# A minibinder at a strand edge of a Triticeae GDSL esterase/lipase

A protein surface made of a β-strand beside helices poses two chemical problems. The strand's backbone amides and carbonyls need hydrogen-bond partners in register, while the neighboring nonpolar side chains need a complementary shape to shield them from water. Here that surface belongs to a GDSL esterase/lipase from Triticeae, and its partner is a 64-residue minibinder. All structures and binding effects described are computed predictions, and none has been measured here.

Target sequence: MGARKLAIVNVGLIGCMPPPYRYECDQSLNDNATSFDAALKPLMAGLASKMSGLSYSIGDFYGFTTAVFANPSNYGLVNTRDSCSEWGYPDWTYCYNPDAYWFWDPEFMTDRAAKLTAAAFYYGPPQFTFPITFKALLEKK

Starting binder: DDDDDDPLIVIFIAYPIEDNKFRLRVIIIHIDDDGIDIEVYDETVDLDDEDTELPFELILAVLS

Co-folded model of the target and the binder:
């Protein structure tokens, strides 16, 4: 059966991925992410206009991550640049407090970061979703 | 036989491969009364390609 409710998470700050990907943010890569993300809005608006009964919400992961990285202490974070877990052959090492880190490893966020992101998309504030919050999407008839 | 109002979650994750190429991972999560079902799709995006449309075919396939 076809879905009627789509909750979408856009592409984040790929230019700011931690080592070994990057040691400093690369704005060129981030600009590529914003180009992809900018196309999502007209694509989803077009699909919604063509498909009766389709409702959607786009979570602005790029915008939320940008806000977090600009002022991590507002979100209880200390480190938004490095991975908590690092591969140091032949074994992994781990940071002291994963709850203070945004990145768990080069590819995945920490559980704390994921909860912060989900709360931003579900509860608001409203600038991090379009056109409605995930909460409003789930509560639609 | 679950409620058709159950949401479908679509997550776009991009990894840089080379200067002008990215791996785009699309994670599709179905949540229903029976649990959570996850589908993962990978696509390489070449920025030098003038056909830079989003992978709308994957979104349409999920909706159909």
């Amino acid at each position: 059966m076809g879905a009627r409710k789509l909750a979408i998470v856009n592409v984040g700050l790929i230019g700011c991925m931690p080592p070994p990907y990057r040691y400093e943010c690369d704005q060129s890569l981030n600009d590529n992410a914003t180009s992809f993300d900018a196309a999502l809005k007209p694509l989803m608006a077009g699909l919604a206009s063509k498909m009766s009964g389709l409702s959607y919400s786009i979570g602005d992961f790029y915008g939320f991550t940008t806000a977090v990285f600009a002022n991590p202490s507002n979100y209880g974070l200390v480190n938004t640049r490095d991975s908590c877990s690092e591969w140091g052959y032949p074994d992994w090492t781990y940071c002291y407090n994963p709850d203070a880190y945004w990145f768990w490893d080069p590819e995945f966020m920490t559980d704390r970061a994921a909860k912060l992101t989900a709360a931003a998309f579900y509860y608001g504030p409203p600038q991090f979703t379009f056109p409605i919050t995930f909460k409003a999407l789930l509560e639609k008839k | 036989d679950d409620d058709d109002d159950d949401p479908l979650i679509v997550i776009f994750i991009a990894y840089p491969i080379e200067d002008n190429k990215f791996r785009l991972r699309v994670i599709i999560i179905h949540i229903d009364d029976d649990g959570i079902d996850i589908e993962v799709y990978d696509e390489t995006v070449d920025l030098d390609d003038e056909d830079t449309e989003l992978p709308f075919e994957l979104i349409l396939a999920v909706l159909s």

In the starting model, the binder's first strand pairs with the backbone of target Lys5, Ala7 and Val9. Its second strand reaches target Ile14, Leu29 and Phe36, and its helix lies along target Phe36, Leu43 and Leu47. Each round makes substitutions in the baseline, the best binder so far.

## The paired strand and the helix end

Round 1 combines p.Pro7Ala and p.Phe12Met in the first strand, and predicted affinity is about the same. Ala7 only grazes target Leu138, where proline rested. Met12 keeps the backbone bond to target Val9 and the packing against target Phe36 and Leu40, but loses target Ile8. A flexible nonpolar chain apparently covers much of the ring's role.

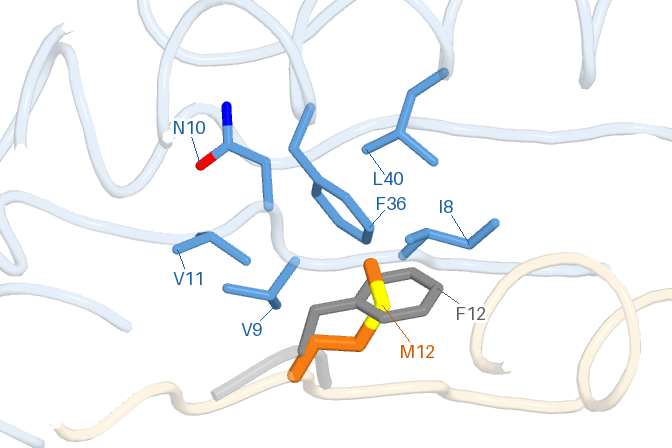
The p.Phe12Met site near target Ile8, Phe36 and Leu40, with the old side chain gray, the new one orange and target residues blue. These views use one predicted model apiece and draw its polar contacts as dashes; only those that persist from model to model count as bonds in the text.

In round 2, p.Asp4Glu, p.Ile11Gln, p.Tyr15His and p.Leu63Phe are predicted to be tolerated, without gain. At the helix end, Leu63 meets target Ala3, Leu6, Met51 and Leu54; Phe63 keeps Leu6 and trades the others for target Met44 and Leu47. Binder Gln11 still lies against target Val9, while His15 retains target Met17 but loses Glu107.

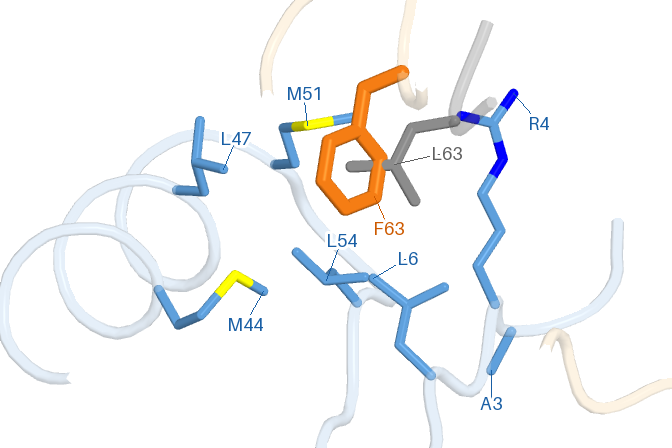
The p.Leu63Phe site with target Leu6, Met44, Leu47, Met51 and Leu54.

Round 3 introduces p.Leu63Met and p.Ser64His, leaving the modelled interaction essentially unchanged. Met63 holds target Met51 and Leu54 but releases Ala3 and Leu6. The binder's terminal His64, like the serine it replaces, hardly engages the target.

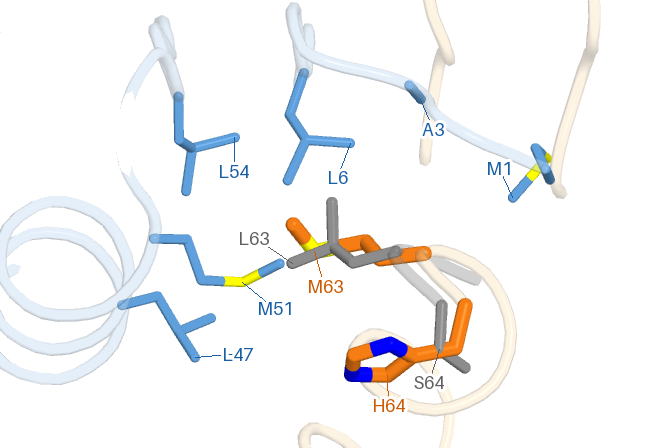
Substitutions p.Leu63Met and p.Ser64His beside target Met1, Met51 and Leu54.

With p.Val10Ile, p.Ala14Leu, p.Pro16Lys and p.Asp32Thr in round 4, predicted affinity holds level. Ile10 preserves the backbone bonds to target Ala7 and Val9, and binder position 32 stays off the interface. Leu14 adds target Val11 to its contact with target Ile14, whereas Lys16 gives up target Tyr21. Gains and losses may cancel.

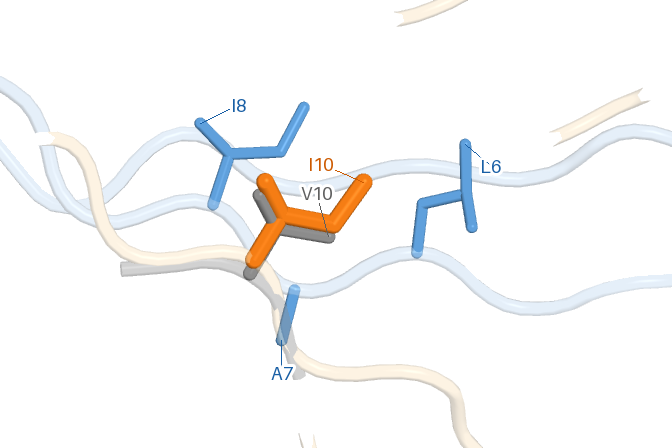
The p.Val10Ile site opposite target Leu6, Ala7 and Ile8.

Round 5 pairs p.Asp4Met with p.Leu63Trp, and the modelled interface deteriorates. The binder can no longer be placed reliably, so there are no new contacts to interpret. Tryptophan may be too bulky for a site that accepts leucine, methionine and phenylalanine, but removing the acid near target Arg4 could also matter. The starting design remains the baseline.

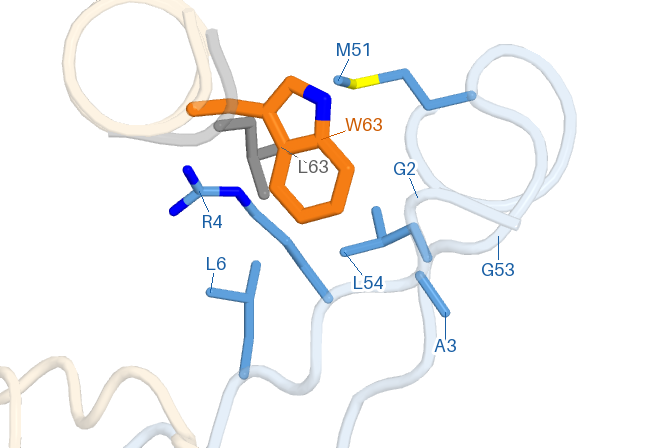
The p.Leu63Trp site with target Ala3, Leu6, Met51 and Leu54.

## The surface around target Ile14

Round 6 makes p.Ile13Arg and p.Ala14Leu in the first strand, and predicted affinity increases. Binder Ala14 reached only target Ile14; the longer leucine spans target Val11, Ile14 and Phe36. Arg13 merely brushes target Val11. Added nonpolar burial is a plausible cause, yet leucine brought no net gain in different company in round 4, and neither substitution is tested alone. Both enter the baseline.

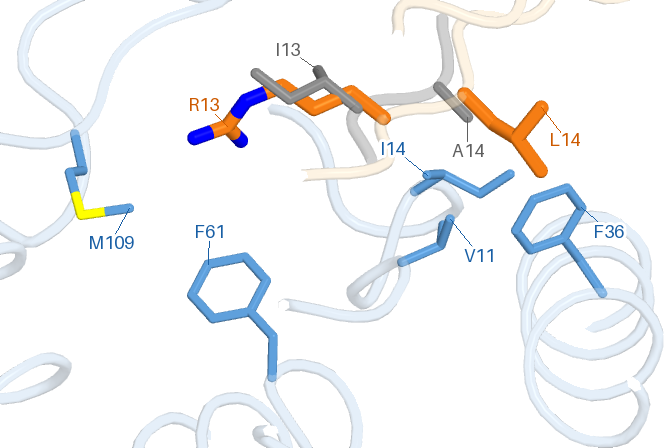
Substitutions p.Ala14Leu and p.Ile13Arg near target Val11, Ile14 and Phe36.

In round 7, p.Asp5Glu, p.Leu14Asp, p.Arg23Ser and p.Phe56Ala are predicted to be severely damaging. No dependable bound arrangement emerges. Asp14 would put a charge, costly to strip of water, in the nonpolar site that leucine filled, and Ala56 removes the ring that rested on target Leu43. Either could contribute, though the four effects cannot be separated.

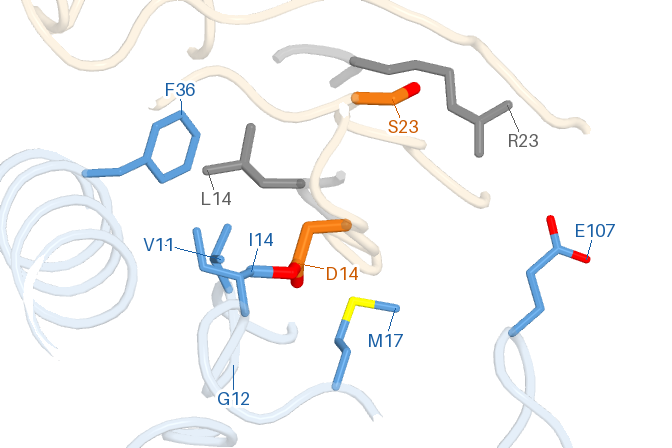
Substitutions p.Leu14Asp and p.Arg23Ser with target Val11, Ile14, Phe36 and Glu107.

Round 8 brings p.Phe22Trp in the second strand and p.Phe56Met in the helix; the modelled interaction gets weaker. Trp22 keeps target Ile14 and Leu29 but loses Asn32, while Met56 still meets target Leu43. Binder Leu14 also loses target Phe36, and Pro16 shifts from target Leu29 to Tyr21. The larger ring may disturb its neighbors, or methionine may be a poorer fit at position 56.

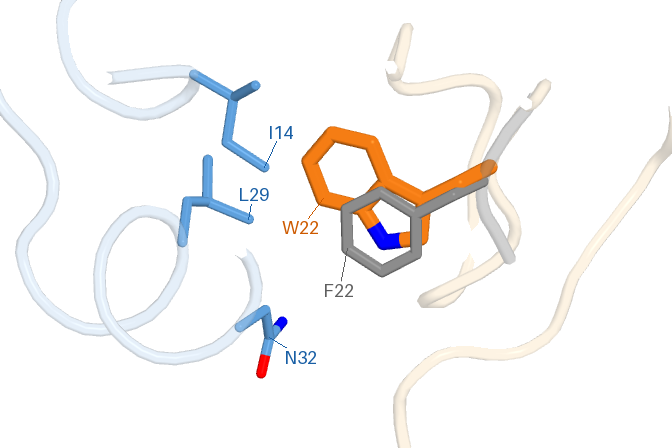
The p.Phe22Trp site among target Ile14, Leu29 and Asn32.

## The acidic tail and the first strand

The calculation is indifferent to round 9's loop substitutions, p.Asp5Ser and p.Asp51Pro. Ser5 exchanges a salt bridge to target Arg4 for contact with target Lys5, and Pro51 lightly touches target Phe36. That particular ion pair seems dispensable.

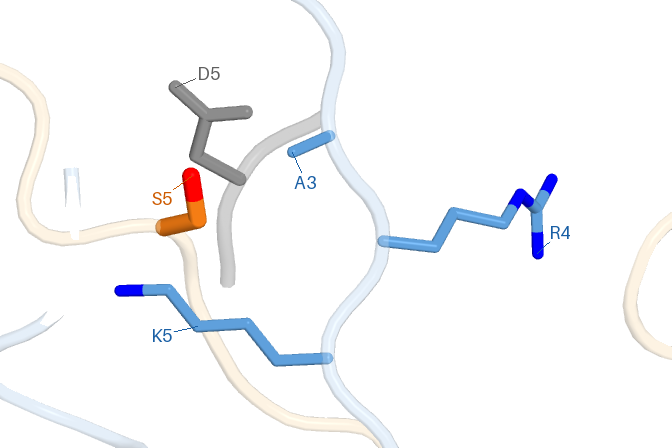
The p.Asp5Ser site beside target Ala3, Arg4 and Lys5.

Round 10 tests p.Leu8Phe and p.Leu14Met, with little change in predicted affinity. Phe8 swaps target Leu6 for Met1 while keeping its backbone bonds to target Lys5 and Ala7. Met14 covers the same target residues as leucine, suggesting that nonpolar reach matters more there than exact shape.

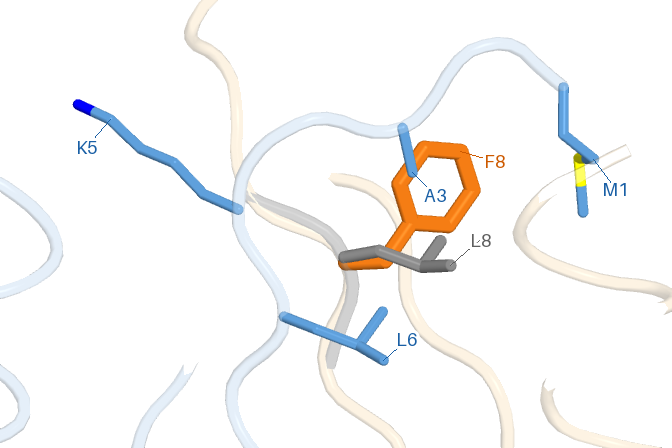
The p.Leu8Phe site with target Met1, Ala3, Lys5 and Leu6.

In round 11, p.Val10Met and p.Phe12Met are predicted to be tolerated. Met10 gains target Leu6 as binder Leu63 loses it, and Met12 reproduces the ring's contacts with target Ile8, Phe36 and Leu40. The strand pairing persists, consistent with its reliance on backbone atoms. The round 6 design remains the baseline.

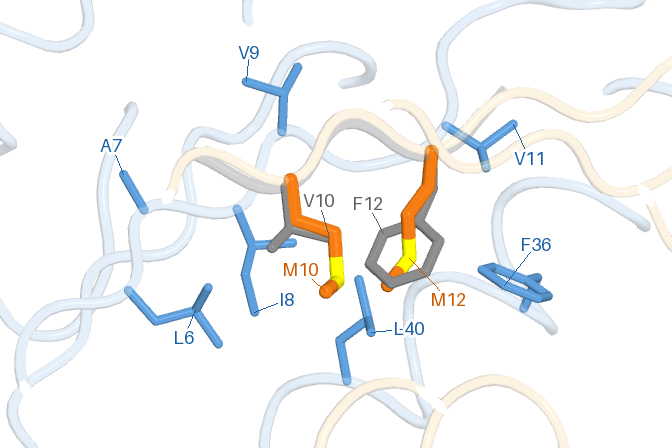
Substitutions p.Phe12Met and p.Val10Met near target Leu6, Ile8, Phe36 and Leu40.

## The second strand and its neighbors

Round 12 combines p.Asp4Ile, p.Phe22Tyr, p.Arg25Pro and p.Phe56Pro, and predicted affinity decreases sharply. The binder's placement becomes uncertain. Proline lacks an amide hydrogen and restricts the backbone, so introducing it into both the second strand and the helix may undermine the fold itself.

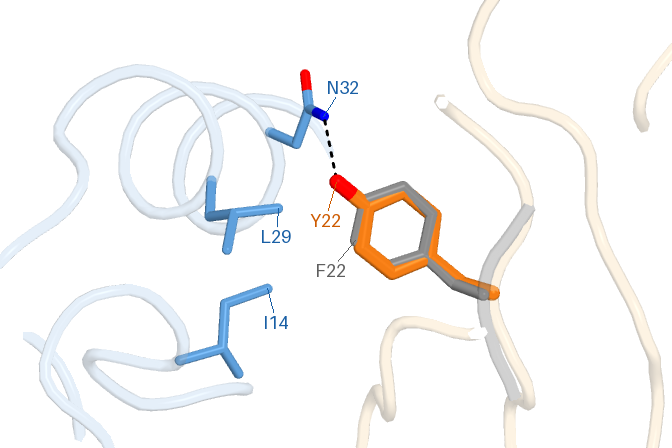
The p.Phe22Tyr site with target Ile14, Leu29 and Asn32.

After p.Pro7Leu, p.Ile11Lys, p.Arg23Glu and p.Phe56Tyr in round 13, the modelled interaction is about as strong as before. Leu7 adds target Lys5 to Leu138, Lys11 keeps target Val9, and Glu23 loses a faint contact with target Glu107. Tyr56 retains target Leu43, adds target Leu47 and hydrogen-bonds to target Lys50. The extra contacts yield no net benefit, and the set is not kept.

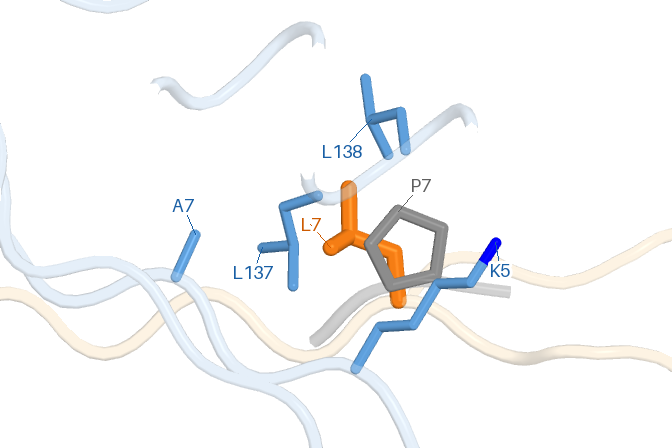
The p.Pro7Leu site near target Lys5, Ala7, Leu137 and Leu138.

Round 14 applies p.Ile9Val, p.Phe22Tyr, p.Arg23Lys and p.Asp51Ser, a combination predicted to be neutral. Tyr22 keeps phenylalanine's packing and adds a hydrogen bond to target Asn32; the other altered positions make marginal contact at most. Tyrosine's acceptance here points toward the other substitutions as the trouble in round 12.

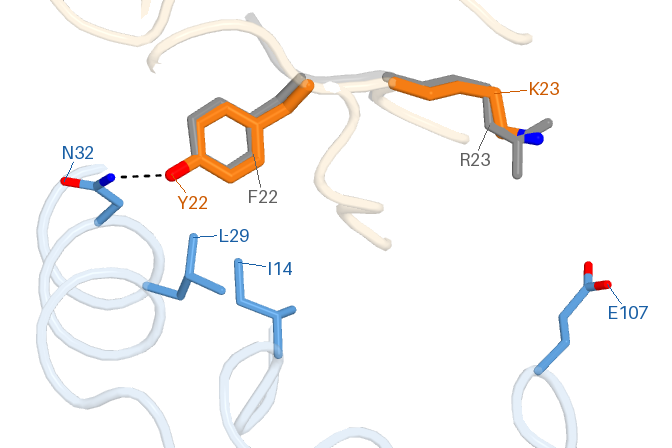
Substitutions p.Phe22Tyr and p.Arg23Lys with target Ile14, Leu29, Asn32 and Glu107.

The pair in round 15, p.Asp4Ala and p.Pro16Val, is disfavored by the calculation. Ala4 loses aspartate's light contacts with target Met1 through Arg4. Val16 still meets target Leu29, but binder Leu14 loses target Phe36. These small shifts do not clearly explain the result; the lost charge or the lost rigidity of proline could be responsible.

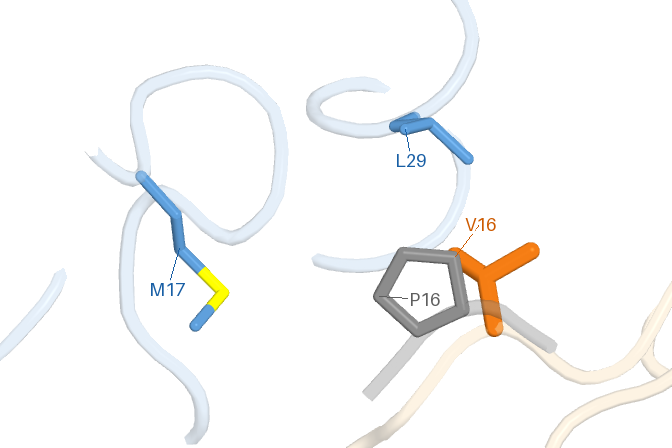
The p.Pro16Val site beside target Met17 and Leu29.

## The first strand and the loop near target Phe36

Round 16 introduces p.Pro7Phe and p.Glu50Leu, and the modelled interface improves. Where proline met only target Leu138, Phe7 lies against target Lys5, Ala7, Leu137 and Leu138, and binder Asp6 gains a backbone bond to target Lys5. Leu50 just skims target Phe36. The broad ring plausibly secures this end of the strand, although its effect is not isolated. Some packing is lost, including binder Leu14 against target Phe36, so that contact appears inessential. Both substitutions are carried forward.

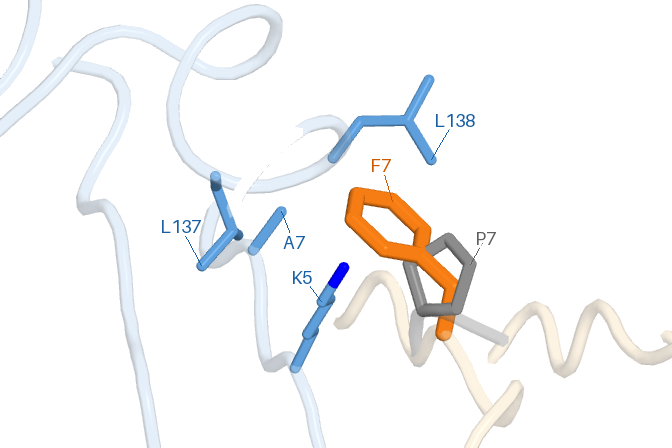
The p.Pro7Phe site among target Lys5, Ala7, Leu137 and Leu138.

In round 17, p.Asp6Glu, p.Tyr15Phe, p.Leu47Ala and p.Asp51Gly are predicted to be advantageous. Glu6 keeps the salt bridge to target Arg4 and extends the backbone pairing to target Ala3. Phe15 retains target Met17, Tyr21 and Glu107 without a hydroxyl. In the binder's loop, Ala47 largely withdraws from target Asn32 as Leu50 settles against target Asn32 and Phe36, perhaps helped by the flexibility of Gly51. Binder Arg13 also gains a hydrogen bond to the backbone of target Glu107. All four substitutions join the baseline and share the credit.

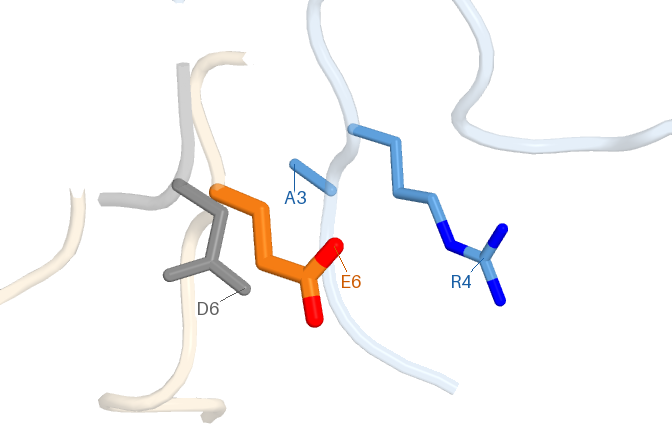
The p.Asp6Glu site next to target Ala3 and Arg4.

With p.Phe12Tyr and p.Leu50Met in round 18, predicted affinity decreases. Tyr12 keeps target Ile8 and Phe36 and adds Leu40, but its hydroxyl may be poorly satisfied in a nonpolar site that accepts phenylalanine and methionine. Met50 loses target Asn32, and binder Pro55 and Leu58 lose target Ala39 and Phe36, respectively. Either substitution could be responsible, and neither is kept.

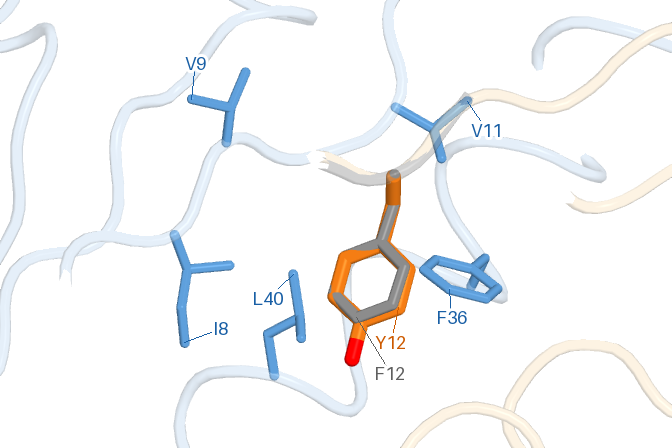
The p.Phe12Tyr site with target Ile8, Val11, Phe36 and Leu40.

## The interface as a whole

The best design is that of round 17, with a modelled interaction far stronger than the starting binder's. It carries p.Asp6Glu, p.Pro7Phe, p.Ile13Arg, p.Ala14Leu, p.Tyr15Phe, p.Leu47Ala, p.Glu50Leu and p.Asp51Gly, and its interface is predicted with confidence.

Final binder: DDDDDEFLIVIFRLFPIEDNKFRLRVIIIHIDDDGIDIEVYDETVDADDLGTELPFELILAVLS

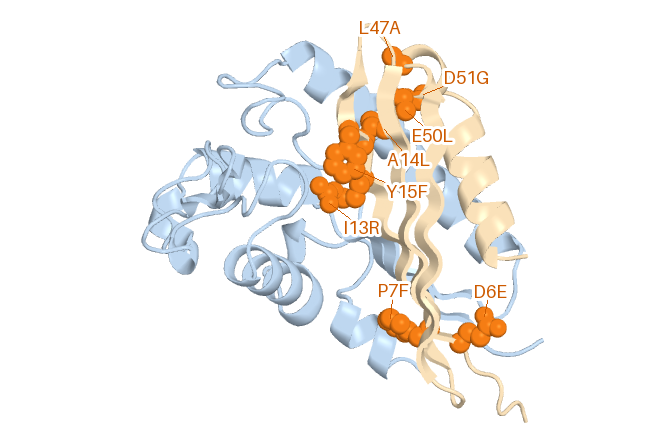
The final complex, with the target pale blue, the binder pale orange and side chains that differ from the start as orange spheres.

The predictions favor a binder strand whose positions 6, 8, 10 and 12 pair with the target backbone from Ala3 to Val9, flanked by nonpolar packing. Along it they favor a broad ring at 7 against target Leu137 and Leu138, phenylalanine or methionine at 12, and leucine or methionine at 14 against target Val11 and Ile14. Phenylalanine or tyrosine suits binder positions 15, 22 and 56, leucine suits 50, and leucine, methionine or phenylalanine suits 63. The best model also matches charges, with binder Glu6 against target Arg4 and binder Arg23 and Arg25 against target Glu107, although position 23 tolerates change.

The cautions are inferred from combined substitutions. The predictions favor keeping an acid at binder position 4, and avoiding a charge at 14, tyrosine at 12, valine at 16, tryptophan at 22 or 63, loss of the ring at 56, and new prolines within the second strand or the helix.